# Side-chain changes in a minibinder against a Rieske iron-sulfur domain

A lone tryptophan, set in a loop among aspartates and glutamates, marks the binding site on this Rieske (2Fe-2S) iron-sulfur domain protein from Actinomycetes. The starting design, a helical minibinder of 93 residues, faces it with helices 1 and 4. All structures and binding outcomes here are computed predictions, not experimental measurements.

Target sequence: MSDENETATRQEEDRWVTVASMEDLWEGDLQAVAVDGEEVLLVHLESGELRAYQGTCPHQERTLGDSDLDGDLLVCTGHHWEFDARTGNGLNPMGCKLFTYPVRADGEDIQILLPPPGTPRHYRYTATLEPR

Starting design: NRRPKRYIAQFREIREKYIEINRNTDLPLRDIMTEAIRDADRVYPGHRRVMERIRDEVLRSIPPPYTEAQRRWLLNRFLRRAMRHLIEAVKAQ

In silico complex, binder last:
């Protein structure tokens, strides 16, 4: 790749961006935030760990910002789809999962690793087997 | 350093307190929420009516009696919505 290609129009790599504050997202709670026109769900687990997922439920893209978080169980209030909050994996129905962003705390700043614009940032459920 | 940070820390303490009370007692869920509202209003006055509206809306979503899981879900919904309102209010001052 020539130097001209690298300096002219090449998309930036993934980048860390500040999206919220540790001050505002307490253990056992969740918060939906808007990032580059997409909704991101931040989860602060009771363990102290942070997670960042797509902010829309894969079923019909309802916001997950109104979800119930009960320990490690994340429940969408629309159709009560259940996810493991530690991993983003579907529990009921199984076979789906939430798109996951790397997330970290830098002091009080909660940061996610944001992929370049145009990169898909949510999964929509596409059944190859019928969910239960 | 700022006044909002101190209020926010107090709101967090109130949330933790009432989650613990709910876990360790069988007090009516409405009473737990009402006491949380009184504590929050003492810390940051002027928002009692909004928090009472949130309490009433949350409690209308599921009729009693509640399972243990429902008690946790409803209290958490109430606390999240009420505390978000207070945080936004404190930051807007």
């Amino acid at each position: 790749m020539s130097d001209e290609n690298e300096t002219a129009t090449r998309q930036e790599e993934d980048r860390w961006v500040t999206v919220a504050s540790m001050e505002d997202l307490w253990e056992g709670d969740l918060q939906a935030v808007a990032v580059d026109g997409e909704e991101v769900l931040l989860v602060h687990l009771e363990s102290g760990e942070l997670r960042a997922y797509q902010g829309t439920c894969p079923h019909q893209e309802r916001t997950l910002g109104d979800s119930d978080l009960d320990g490690d169980l994340l429940v969408c209030t629309g159709h009560h789809w259940e996810f493991d909050a530690r991993t983003g994996n579907g529990l009921n129905p199984m076979g789906c999962k939430l798109f996951t962003y790397p997330v970290r705390a830098d002091g009080e700043d909660i940061q996610i690793l944001l992929p370049p614009p145009g990169t898909p940032r949510h999964y929509r459920y596409t059944a190859t087997l019928e969910p239960r | 350093n700022r006044r909002p940070k101190r209020y926010i820390a107090q709101f967090r303490e109130i949330r933790e307190k009432y989650i613990e009370i709910n876990r360790n007692t069988d007090l009516p869920l409405r009473d737990i929420m009402t006491e949380a509202i009184r504590d929050a209003d003492r810390v940051y006055p002027g928002h009692r009516r909004v928090m009472e509206r949130i309490r009433d809306e949350v409690l209308r979503s599921i009729p009693p009696p509640y399972t243990e899981a429902q008690r946790r879900w409803l209290l958490n919904r109430f606390l999240r919505r009420a505390m978000r309102h207070l945080i936004e209010a404190v930051k807007a001052q």

Each variant is made from, and compared with, the best design so far, called the incumbent. Changes always refer to binder residues.

## M83V

M83, in binder helix 4, lies against the target's tryptophan, W26. Replacing it with valine is expected to hurt binding. V83 still touches W26, so the contacts alone do not explain the loss, although a short, branched side chain may fit the ring less well than flexible methionine.

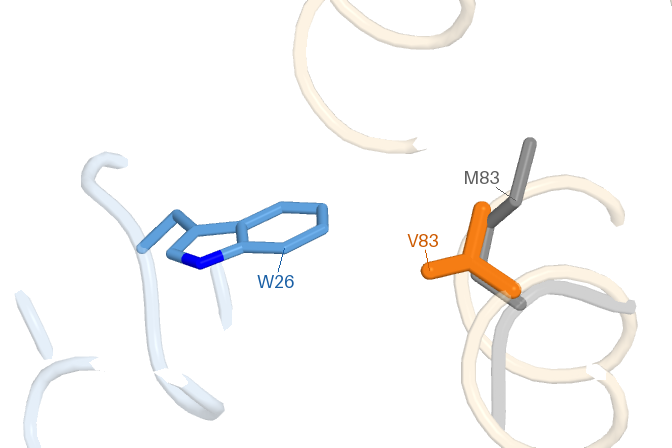
M83V beside target W26, with the old side chain in gray, the new one in orange and target residues in blue. Here and below, any dashes link polar atoms that lie close in one sampled model; some don't hold up in repeat predictions, and the text doesn't count them.

## R72A/R77V

Both arginines lie in helix 4, where R72 forms a salt bridge with target D70, and R77 rests against and pairs with target D68. The variant scores far below the incumbent, and the model finds no reliable placement for it. Losing positive charge opposite these aspartates is the likely cause, but the two changes cannot be separated here.

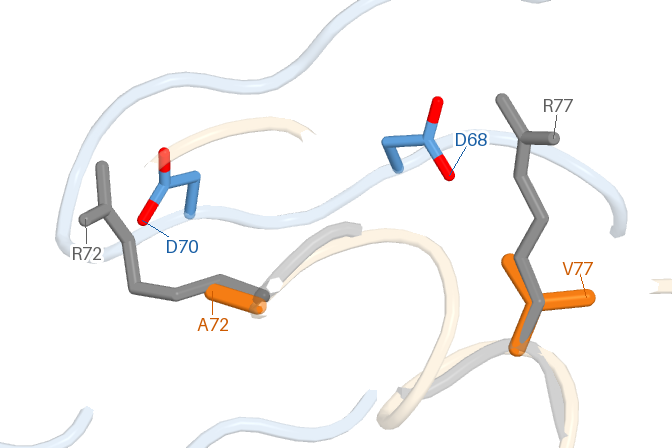
R72A/R77V laid onto the earlier design's pose, with target D68 and D70.

## R72Y

Here tyrosine alone replaces the arginine that pairs with target D70. By the model, this variant is much less likely to bind. Y72 makes no lasting contact with the target, and a new contact between binder I87 and target D24 does not compensate. A neutral ring apparently cannot stand in for the charge.

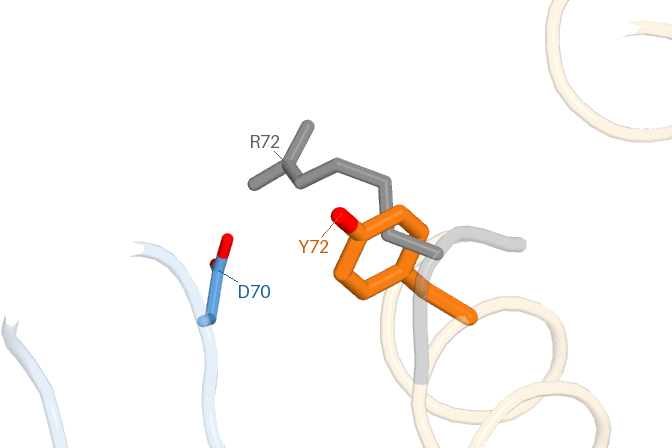
R72Y with target D70.

## R80N

R80, in helix 4, forms a salt bridge with target D29, leans on L30 and hydrogen-bonds to the backbone of S67. Asparagine here is expected to reduce affinity sharply. The binding pose becomes uncertain, probably because a short, neutral amide cannot span the two stretches of target chain that arginine links.

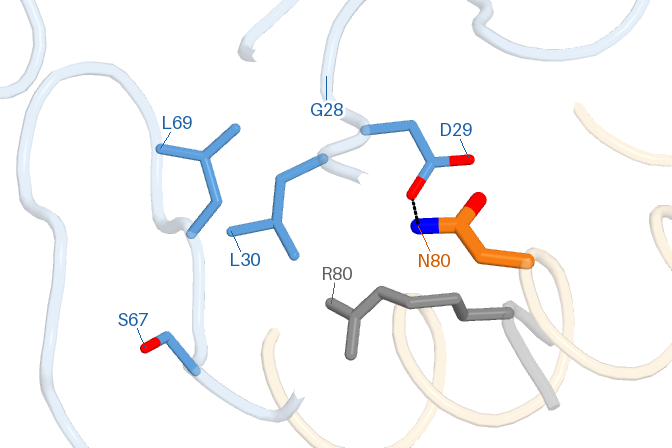
R80N with target G28, D29, L30, S67 and L69.

## R77G/R84N

R77 pairs with target D68, while R84, further along helix 4, hydrogen-bonds to the backbone of target D24 and touches Q31. Changing both is expected to hurt greatly. No dependable pose emerges. Both positions lose charge and reach, and glycine may also loosen the helix, so neither change can take the blame alone.

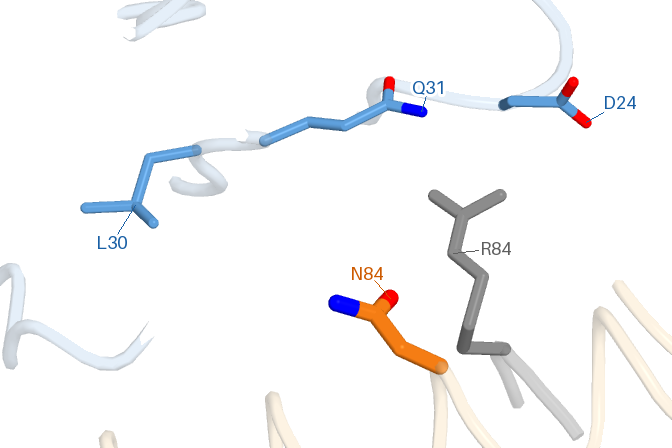
The R84N change of R77G/R84N, with target D24, L30 and Q31.

## R12S/R15Q

In helix 1, R12 and R15 both lie against target W26, and R15 also hydrogen-bonds to the backbone of E27 and G28. This variant scores far below the incumbent and cannot be placed with confidence. Arginine's flat, charged head suits both an aromatic ring and backbone carbonyls, and the pair of changes presumably weakens this hold on the tryptophan loop.

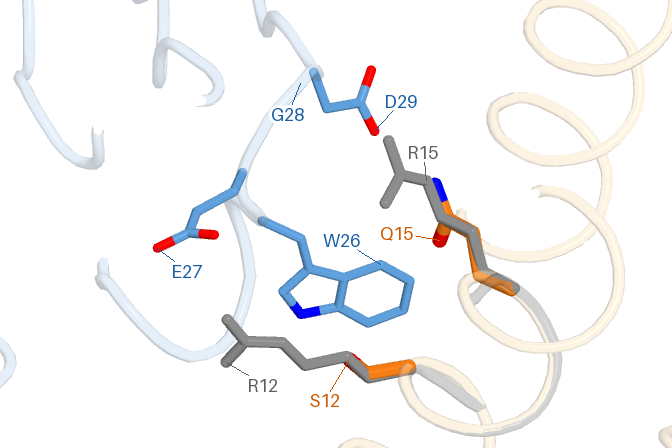
R12S/R15Q laid onto the earlier design's pose, with target W26, E27, G28 and D29.

## W73Y/R84Q

Binder W73, in helix 4, covers target D68 and D70 and hydrogen-bonds to D70, while R84 contacts target D24 and Q31. With tyrosine and glutamine in their places, the design is far less likely to bind, by the model. Its pose is unresolved, and the smaller ring, the lost charge or both could be responsible.

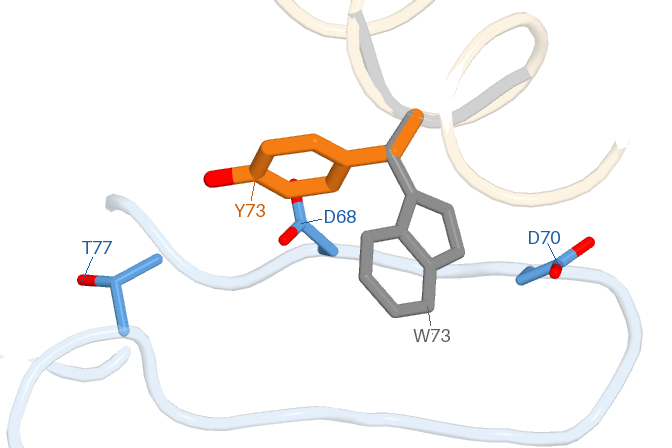
The W73Y change of W73Y/R84Q laid onto the earlier design's pose, with target D68, D70 and T77.

## W73Y

The tryptophan over target D68 and D70 now becomes tyrosine with R84 left in place. The change is expected to reduce affinity. Y73 touches only D70, without the hydrogen bond, while binder R72 loses its salt bridge to D70 and R15 its bond to the G28 backbone. Binder I8 and I87 gain contact with target D24, and R84 pairs with D29, suggesting a shifted fit. The milder loss here implies that R84Q adds to the damage in the previous variant.

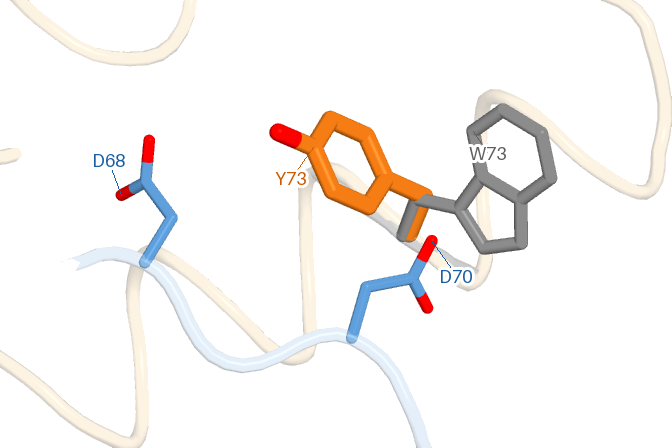
W73Y with target D68 and D70, the old binder laid onto the new pose.

## W73R

Arginine replaces the same tryptophan, which lies across target D68 and D70. This variant scores above the incumbent and takes its place. R73 rests on D70 and forms a salt bridge with it, although binder R80 loses its bridge to D29. A positive side chain seems to suit this acidic strand better than either aromatic ring.

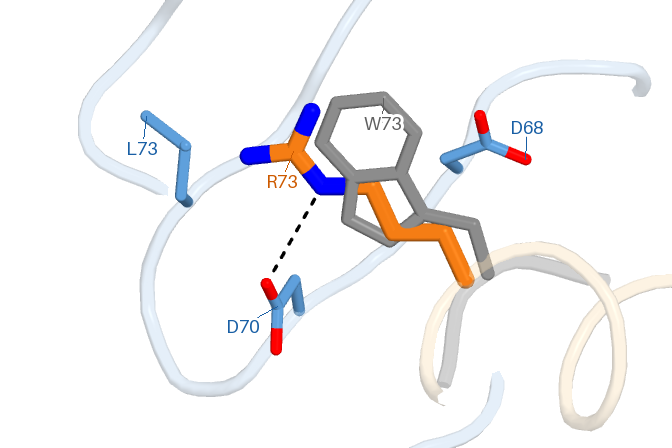
W73R with target D68, D70 and L73.

## R77G

In the incumbent, now carrying W73R, R77 forms a salt bridge with target D68. Glycine at this position is expected to hurt severely. G77 has no stable target contact, and the only gain is between binder I8 and target D24. Removing this one side chain is thus enough for a large predicted loss, probably through the missing charge pair and perhaps a less stable helix.

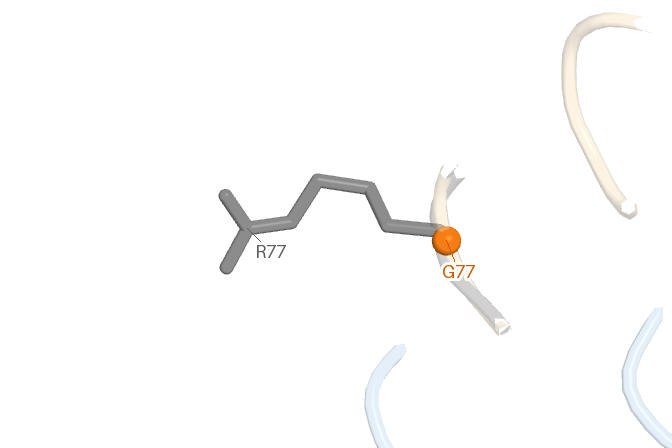
R77G, with the old binder laid onto the new pose and no target residue near enough to draw.

## F11L/R72E

F11, in helix 1, only grazes target W26, while R72 pairs with target D70. The double variant is less likely to bind, by the model. L11 grazes W26 as before, but E72 holds no target contact. A new salt bridge from binder K5 to target E23, and contacts from I8 and K91 to D24, do not make up the difference. Charge reversal near D70 is the likelier cause, though it is not isolated.

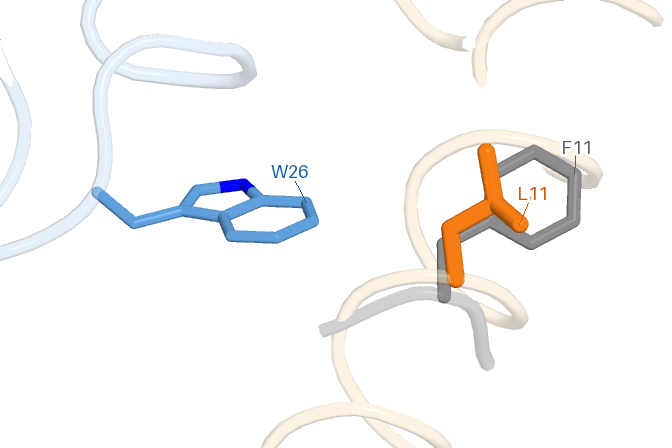
The F11L change of F11L/R72E, with target W26.

## R77N/R80P

R77 pairs with target D68, and R80 lies against target D29 and L30 while bonding to the S67 backbone. Replacing both is expected to reduce affinity greatly. The model settles on no clear pose. Both positions have already proved sensitive, and proline may additionally distort helix 4.

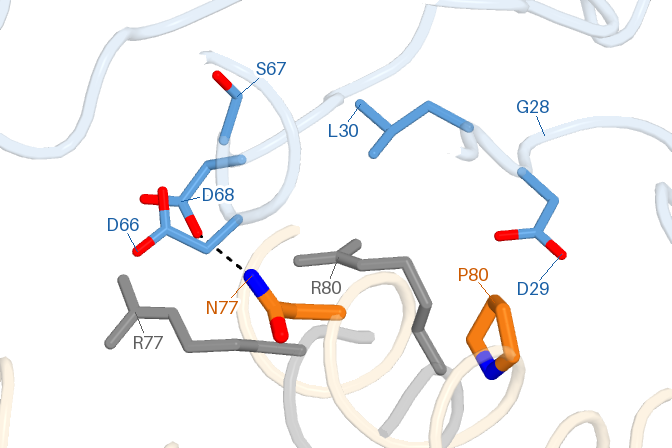
R77N/R80P with target G28, D29, L30, D66, S67 and D68.

## N76R

N76, in helix 4, makes only glancing contact with target L69. Arginine here is expected to help, and the change is carried forward. R76 forms a salt bridge with target E46, suggesting that its length and charge recruit a carboxylate that asparagine leaves unused.

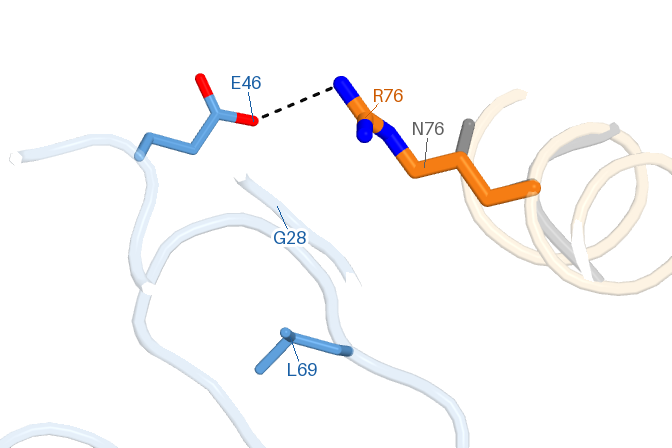
N76R with target G28, E46 and L69.

## R81Y/K91R

Of these helix 4 residues, R81 has no persistent target contact and K91 pairs with target D24. The variant is more likely to bind, by the model, and becomes the incumbent. Y81 hydrogen-bonds to target D66, and R91 pairs with both E23 and D24. Elsewhere, binder K5 trades packing against E23 for a salt bridge, R76 bonds to the G28 backbone, and R84 leaves D24 and Q31 for the L30 backbone. Tyrosine's hydroxyl and arginine's broader charged head may each contribute, but neither is tested alone.

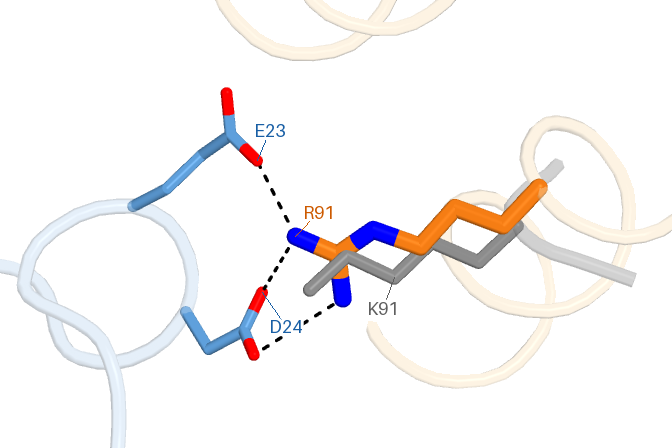
The K91R change of R81Y/K91R, with target E23 and D24.

## R80V

In the current incumbent, R80 again pairs with target D29, besides touching L30 and bonding to the S67 backbone. The valine variant scores far lower and lacks a trustworthy pose. Like asparagine and proline, valine is short and uncharged, which suggests that this position needs arginine's reach and charge.

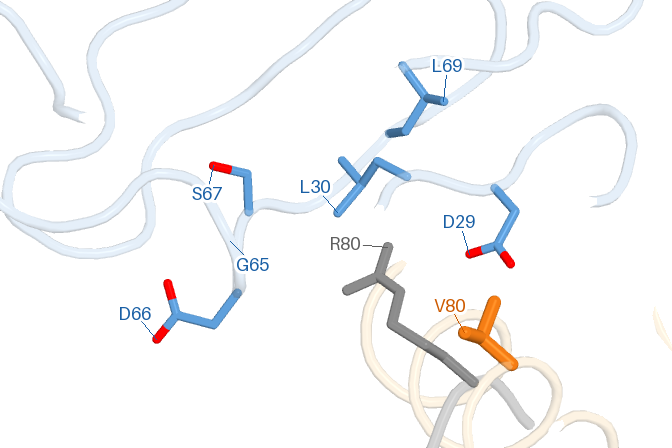
R80V with target D29, L30, G65, D66, S67 and L69.

## V50T

V50 sits in helix 3 and makes no consistent contact with the target. With threonine, the design scores about level with the incumbent, which is retained. T50 does not engage the target either, so a swap of similar size here probably leaves the interface undisturbed.

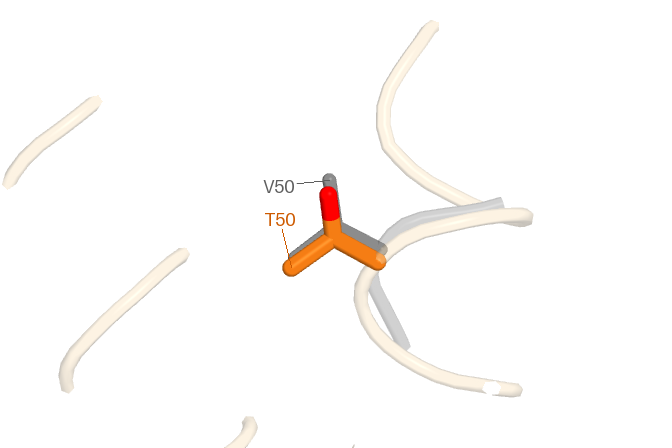
V50T, with no target residue near enough to draw.

## The resulting design

The best design overall carries W73R/N76R/R81Y/K91R. It scores far above the starting design, and its interface is predicted with confidence.

Final sequence: NRRPKRYIAQFREIREKYIEINRNTDLPLRDIMTEAIRDADRVYPGHRRVMERIRDEVLRSIPPPYTEAQRRRLLRRFLRYAMRHLIEAVRAQ

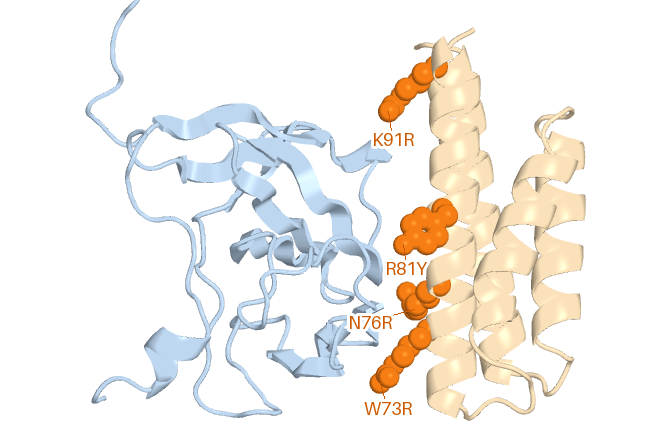
The whole final complex, with the target in pale blue, the binder in pale orange and side chains that differ from the start as orange spheres.

## What the target wants from a binder

The predictions favor long, positively charged side chains along helix 4, each within reach of a target carboxylate. Binder R72 and R73 meet D70, R76 meets E46, R77 meets D68, and R80 meets D29 while also holding L30 and the S67 backbone. R84 adds a backbone hydrogen bond. Y81 beside target D66 and R91 beside E23 and D24 are favored as a pair.

Around target W26, the model favors keeping binder R12 and R15, tested only together, and methionine over valine at 83. I87 also lines the ring, and K5 and I8 contact target E23, but these positions are not varied.

The changes to avoid, by these predictions, are short, neutral residues at 77 or 80, tyrosine at 72 or 73, and probably an acidic residue at 72 or loss of the arginine at 84.